# Side-chain replacements in a nanobody against a cytidyltransferase-like protein

The site on this cytidyltransferase-like domain-containing protein from Nitrososphaerota posed a mixed chemical problem: strands rich in leucine and valine lay beside helices and loops bearing charged side chains. A binder had to cover the nonpolar surface while compensating any polar groups it removed from water.

Target sequence: MVVVFTGGVFDIIHPGHIYTLSSAKNLGDVLVVTVATDKTVKKMKGHAPINDEAKRVELVAALRIVDLALLGSETDMLEVVERVRPDVIALGYDQKHDIDELTLGASSRGLHIKVVRFDTPMPGIKSSKIIKDTKAVEEF

Starting nanobody: EVQLVESGGGLVQTGDSLRLSCAASGSISSIATMAWFRQAPGKQRELVARVSSGGLTRYADFAKVRFTISRDTAKQTVYLQMSSLRPEDTAVYYCAVTQPGSLYWGQGTQVTVSS

Here is the predicted structure of the unmutated complex.
Amino acid sequence: MVVVFTGGVFDIIHPGHIYTLSSAKNLGDVLVVTVATDKTVKKMKGHAPINDEAKRVELVAALRIVDLALLGSETDMLEVVERVRPDVIALGYDQKHDIDELTLGASSRGLHIKVVRFDTPMPGIKSSKIIKDTKAVEEF
Amino acid sequence: EVQLVESGGGLVQTGDSLRLSCAASGSISSIATMAWFRQAPGKQRELVARVSSGGLTRYADFAKVRFTISRDTAKQTVYLQMSSLRPEDTAVYYCAVTQPGSLYWGQGTQVTVSS
């Protein structure tokens, strides 16, 4: 069983999120998505998100490609990773995490995790990918 | 920590019904989601159904008509009522619980459906 872990704010879900989540799902069997807490978002952005953390978790969980959604930690990603124990961490193209630091940090906690970063949120054939995933979003 | 114990699996015939139970030891979050997954030999583990703390359910396409997930919050227990079982439903069924920062898996219960 390959567990894929990814995270984000997911305040207003858009096709870029669907592309990234679909790409993450393709790396394994079970996709677990962590959603940033309201406190974390306020600290990062200086204002509250439009949808509170409970709503954002609920919306992410409603996507067909997401197997499990959970609220993240106020501290760092490795705290949640340590508890979830995934096989793969998937990073979006715009996430600034250092792959080597994540890999070494996970290793220091006894975890052997592959870290993958996607090249772009929407490659040159974006329209066909967005159309393919639109059905999962339409049922909100 | 939370431990999950599944029960209710067994050997049944095509067309039979089974009810799986999964009880959580220790306190789970009031916003926890409880779920069932299954894994057939040589296949990937797949979501069967999940239920949020607010009662919102989601089913895999193969489960929508024949299976019903429910939970008893007071007992911290999730159920999977399976009806009209087919040989294709043969798998180990796993309970899962998500809560803030955490994911727990049960040990699994075998369901075998003979023709």
């Amino acid at each position: 069983m390959v567990v894929v872990f990814t995270g984000g704010v997911f305040d207003i879900i858009h096709p870029g999120h669907i592309y990234t989540l679909s790409s993450a799902k393709n790396l394994g069997d079970v996709l677990v998505v962590t959603v940033a807490t309201d406190k974390t978002v306020k600290k990062m952005k200086g204002h509250a998100p439009i949808n509170d953390e409970a709503k954002r978790v609920e919306l992410v969980a409603a996507l067909r490609i997401v197997d499990l959604a959970l609220l993240g930690s106020e501290t760092d990603m490795l705290e949640v990773v340590e508890r979830v124990r995934p096989d793969v961490i998937a990073l979006g193209y715009d996430q600034k995490h250092d792959i080597d630091e994540l890999t070494l940090g996970a290793s220091s906690r006894g975890l052997h995790i592959k870290v993958v970063r996607f090249d772009t949120p929407m490659p040159g054939i974006k329209s066909s990918k967005i159309i393919k995933d639109t059905k999962a979003v339409e049922e909100f | 920590e939370v431990q999950l114990v599944e029960s209710g699996g067994g050997l049944v015939q095509t067309g039979d019904s089974l009810r799986l139970s999964c009880a959580a030891s220790g306190s789970i979050s009031s916003i926890a989601t409880m779920a069932w997954f299954r894994q057939a030999p040589g296949k990937q583990r797949e979501l069967v159904a999940r239920v949020s703390s607010g009662g919102l359910t989601r089913y895999a396409d193969f489960a929508k008509v024949r299976f019903t997930i429910s939970r008893d919050t007071a007992k911290q227990t999730v159920y999977l009522q399976m009806s009209s079982l087919r040989p294709e439903d043969t798998a180990v069924y796993y309970c899962a619980v998500t809560q803030p920062g955490s994911l727990y898996w049960g040990q699994g219960t075998q369901v075998t459906v003979s023709s």

All structures and effects described here came from computation, and none was measured experimentally. Each variant was compared with the template, meaning the best design up to that point. Numbering is sequential along each chain, without an antibody scheme, and residues belong to the binder unless marked as the target's.

## 1. Positions 50 and 103

Isoleucine in place of Arg50 (CDR2), with methionine in place of Leu103 (CDR3), had a negative predicted effect. Arg50 had hydrogen-bonded to the backbone of target Ala61, and Leu103 had rested against target Leu68 and Val84. The variant could not be placed reliably, and neither replacement could be blamed alone.

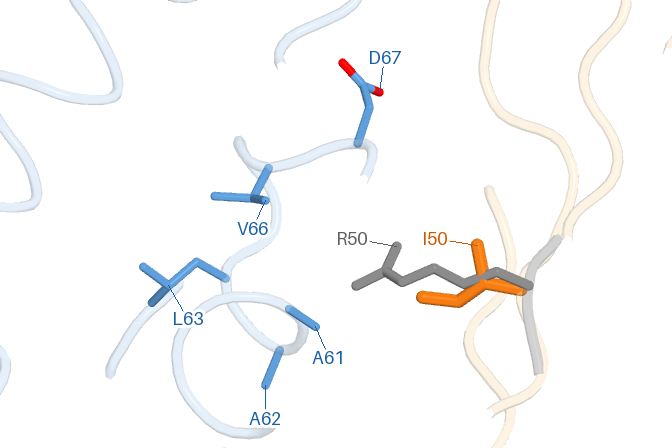
Isoleucine (orange) in place of Arg50 (gray), overlaid on the template's pose near target Ala61 and Val66 (blue). In every panel, a dashed line is a polar contact in that particular model; the discussion ignores those that don't recur across predictions.

## 2. Position 101

With aspartate in place of Gly101 in CDR3, the predicted effect was negative. Glycine had formed a backbone-to-backbone hydrogen bond with target Leu71. No dependable binding geometry emerged, perhaps because this close approach left little room for a charged side chain.

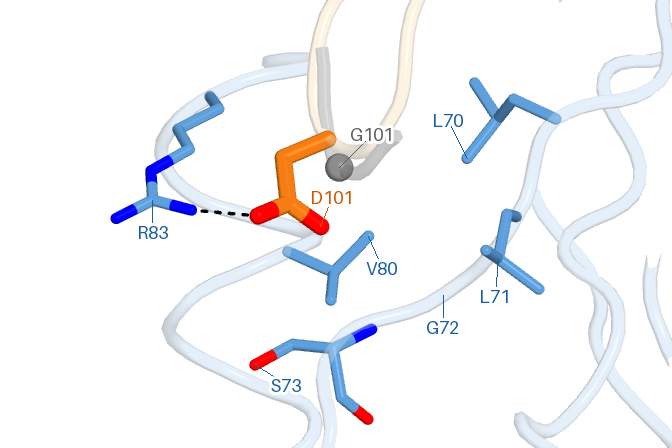
Aspartate in place of Gly101, near target Leu70, Leu71 and Arg83.

## 3. Position 58

Methionine in place of Arg58 in CDR2 was predicted to be neutral, and the template was kept. Hydrogen bonds to the backbone of target Leu63 and Arg64 gave way to packing against target Ala62, apparently an even trade.

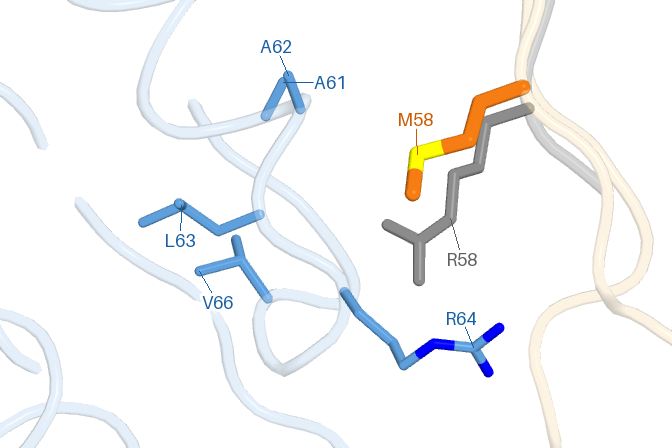
Methionine in place of Arg58, near target Ala62, Leu63 and Arg64.

## 4. Positions 52 and 59

Threonine in place of Ser52 and valine in place of Tyr59, both in CDR2, had a positive predicted effect and were carried forward. Thr52 hydrogen-bonded to target Glu58, whereas serine had made no lasting contact; the added methyl group may have oriented the hydroxyl. Position 59 had no steady partner before or after, but the two contributions were not separated.

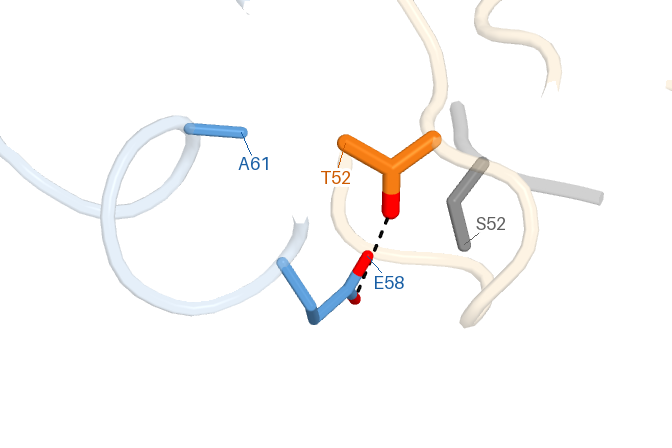
Threonine in place of Ser52, near target Glu58 and Ala61.

## 5. Position 33

The predicted effect of asparagine in place of Thr33 in CDR1 was strongly positive, and this variant became the template. Threonine had only grazed target Leu68 and Ala69, while asparagine packed against the former and hydrogen-bonded to the backbone of the latter. Its amide probably reached a strand that the shorter side chain could not.

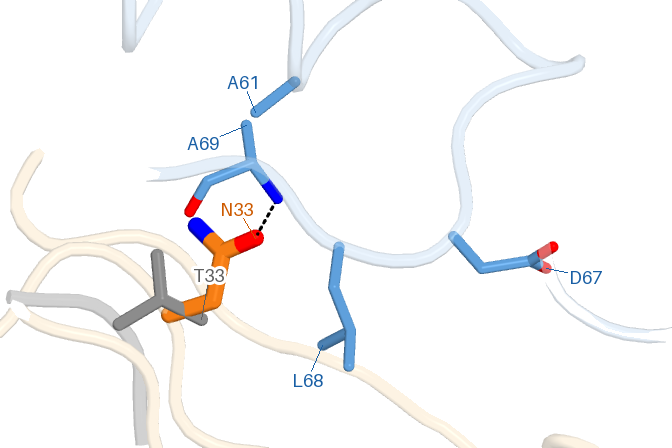
Asparagine in place of Thr33, near target Leu68 and Ala69.

## 6. Positions 50 and 58

Asparagine in place of both Arg50 and Arg58 gave a positive predicted effect, and both replacements entered the template. At position 50, hydrogen bonds to the target backbone shifted from Ala61 and Val66 to Val66 and Asp67. At position 58, they moved from target Arg64 and Val66 to Ala62. Thr52 also gained packing against target Ala61, suggesting that shorter side chains let CDR2 settle closer.

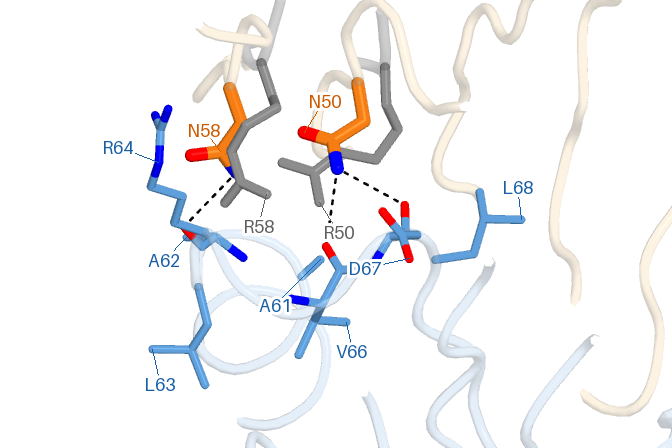
Asparagines in place of Arg50 and Arg58, near target Ala62, Arg64, Val66 and Asp67.

## 7. Positions 33 and 50

For tryptophan in place of Asn33 combined with threonine in place of Asn50, the prediction was strongly negative. The asparagines had bonded to the target backbone at Ala69, Val66 and Asp67, and no credible complex was modelled without them. The indole's bulk, threonine's shorter reach, or both may have been responsible.

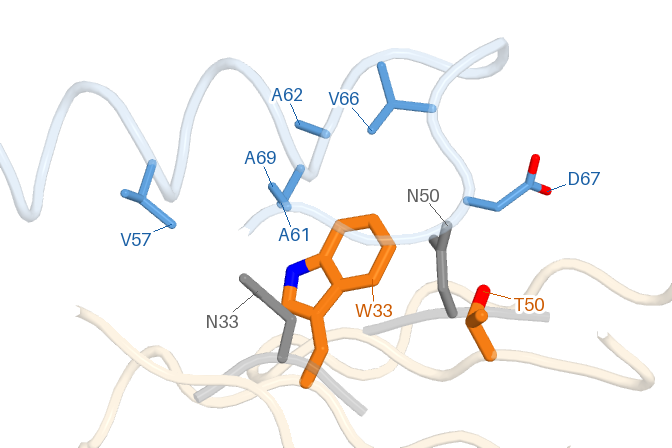
Tryptophan in place of Asn33 and threonine in place of Asn50, near target Val66, Asp67 and Ala69.

## 8. Position 33

Restoring threonine in place of Asn33 had a negative predicted effect. The hydrogen bond to the backbone of target Ala69 dwindled to a marginal contact, and Ser53 lost a bond to target Glu58. This supported the inference that position 33 benefited from the amide's reach.

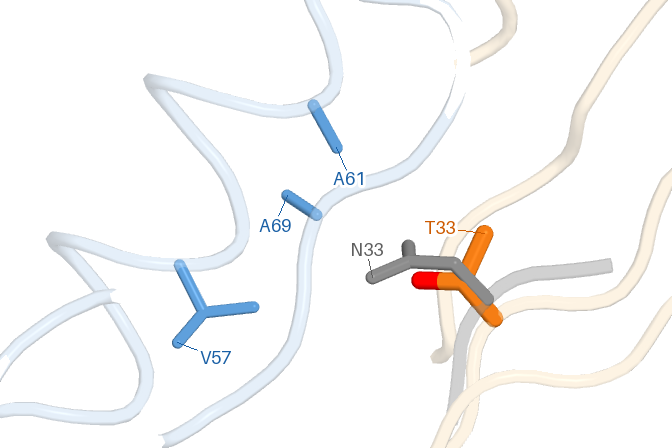
Threonine in place of Asn33, near target Val57, Ala61 and Ala69.

## 9. Position 103

Glycine in place of Leu103 produced a large negative predicted effect. Leucine had covered target Leu68 and Val84, and without it the binder's position became uncertain. Lost hydrophobic burial was the likely cause, although glycine may also have loosened CDR3.

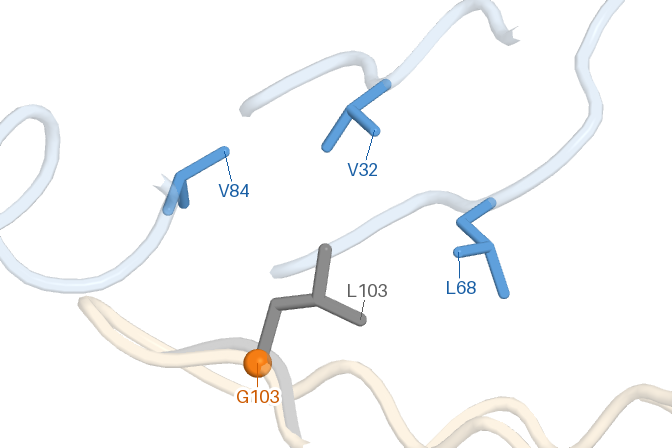
Glycine in place of Leu103, overlaid on the template's pose near target Val32, Leu68 and Val84.

## 10. Position 56

With serine in place of Leu56 in CDR2, the predicted effect was positive, and the replacement was retained. Both residues merely brushed target Glu58 and Ala62, so their own contacts did not explain the gain. Elsewhere, Asn33 and Trp105 regained packing against target Leu68 and Met1, respectively, while Ile31 and Leu47 lost theirs against target Leu71 and Asp67.

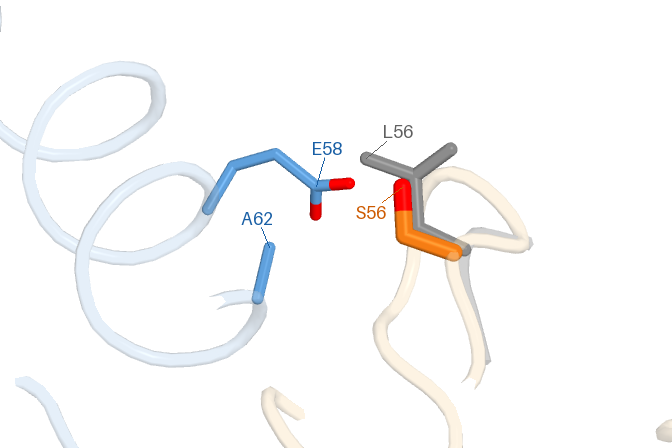
Serine in place of Leu56, near target Glu58 and Ala62.

## 11. Position 50

Arginine in place of Asn50 was strongly negative in its predicted effect. It bonded to the target backbone at Ala61, Leu63 and Val66, but gave up the bond to target Asp67. Asn33 and Thr52 also lost packing against target Leu68 and Ala61, respectively. The long side chain seemed to find its partners at its neighbours' expense.

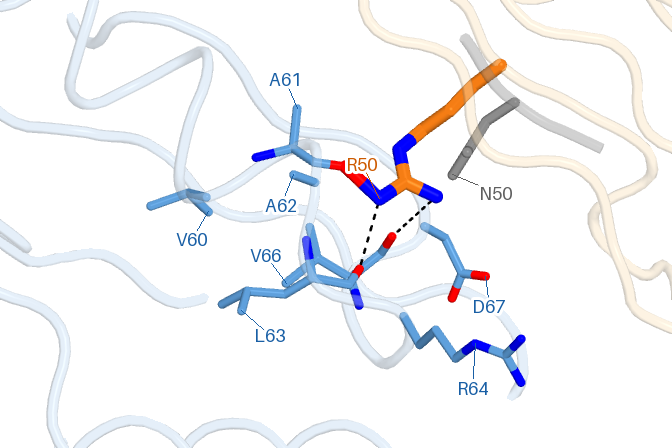
Arginine in place of Asn50, near target Ala61, Leu63, Val66 and Asp67.

## 12. Positions 33 and 52

Aspartate in place of Asn33, together with leucine in place of Thr52, had a strongly negative predicted effect and yielded no trustworthy complex. Neither new side chain could donate a hydrogen bond, which plausibly cost the links from position 33 to the backbone of target Ala69 and from position 52 to target Glu58. Their separate effects remained unknown.

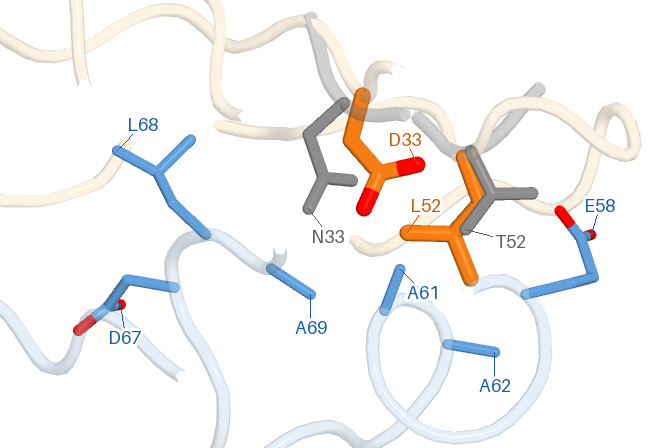
Aspartate in place of Asn33 and leucine in place of Thr52, overlaid on the template's pose near target Glu58 and Ala69.

## 13. Positions 54 and 56

Alanine in place of Gly54 and proline in place of Ser56 gave a large negative predicted effect. Pro56 lay against target Glu58, which serine had scarcely reached, but position 54 lost its backbone hydrogen bond to that glutamate. Asn50 also lost its bond to target Val66. Either replacement could have distorted CDR2 by restricting its backbone.

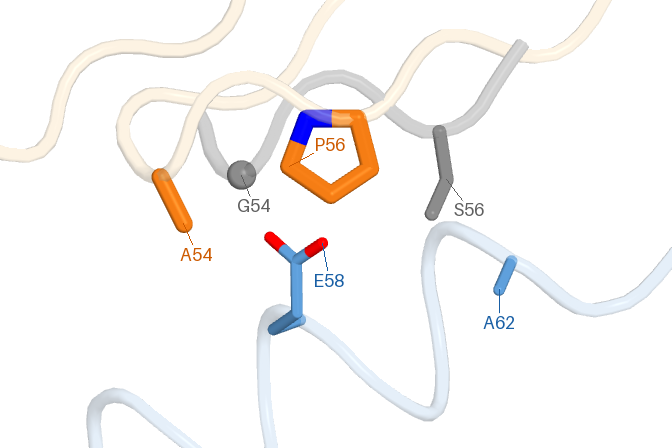
Alanine in place of Gly54 and proline in place of Ser56, near target Glu58 and Ala62.

## 14. Position 50

For tyrosine in place of Asn50, the predicted effect was strongly negative. Asparagine had bonded to the backbone of target Val66 and Asp67, whereas this variant had no well-defined placement. The ring was probably too bulky to reproduce that geometry.

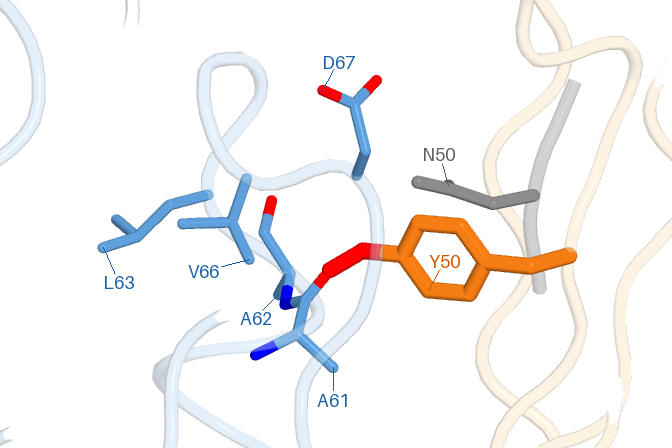
Tyrosine in place of Asn50, near target Ala61, Val66 and Asp67.

## 15. Position 58

Aspartate in place of Asn58 had a strongly negative predicted effect, leaving the binding mode unresolved. Asparagine had bonded to the backbone of target Ala62 and leaned on target Arg64. Since methionine had been tolerated in an earlier template, a negative charge near backbone carbonyls seemed a likelier cause than a lost bond alone.

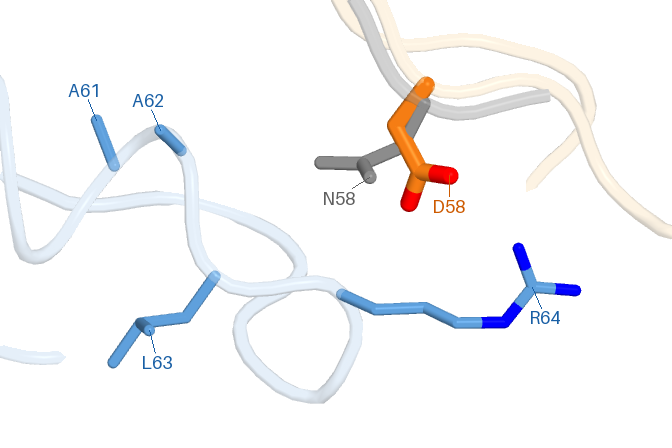
Aspartate in place of Asn58, overlaid on the template's pose near target Ala62 and Arg64.

## 16. Position 32

The predicted effect of valine in place of Ala32 in CDR1 was negative. Valine packed against target Val57 and Ala69, which alanine had only skimmed, but Tyr104 lost its hydrogen bond to target Arg83. The added bulk may have shifted the binder.

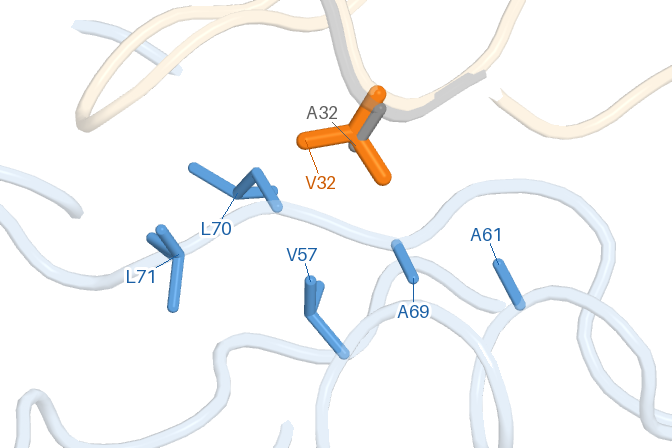
Valine in place of Ala32, near target Val57, Ala69 and Leu70.

## What the predictions favored

Variant 10 was the best overall, with a strongly positive predicted effect relative to the start. It carried Asn33, Asn50, Thr52, Ser56, Asn58 and Val59.

Final sequence: EVQLVESGGGLVQTGDSLRLSCAASGSISSIANMAWFRQAPGKQRELVANVTSGGSTNVADFAKVRFTISRDTAKQTVYLQMSSLRPEDTAVYYCAVTQPGSLYWGQGTQVTVSS

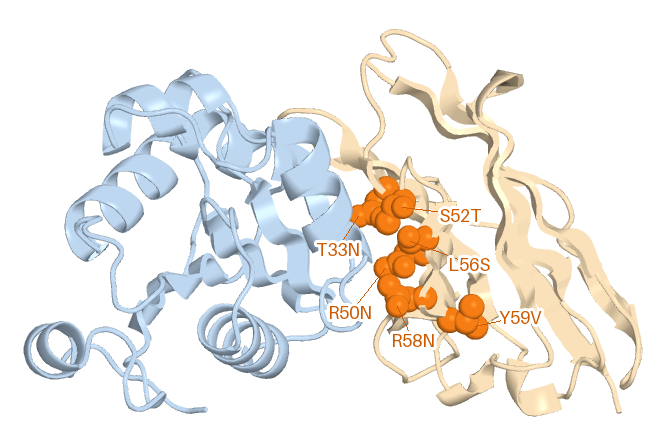
The final complex, with the target pale blue, the binder pale orange and the replaced side chains as orange spheres.

The predictions favored compact, neutral hydrogen-bonding side chains facing the target backbone: Asn33 for target Ala69, Asn50 for target Val66 and Asp67, and, less certainly, Asn58 for target Ala62. Thr52, Ser53 and the Gly54 backbone engaged target Glu58, and serine was preferred to leucine at nearby position 56.

The nonpolar surface called for a hydrophobic side chain at position 103, where leucine covered target Leu68 and Val84. Phe37, Thr98 and Pro100 added packing along the strands but were never varied.

The predictions argued against arginine or tyrosine at position 50, aspartate at 58 or 101, threonine at 33, glycine at 103 and valine at 32. Changing positions 54 and 56 together to alanine and proline was also disfavored. Across these variants, a new local contact was no guarantee of improvement when contacts elsewhere were lost.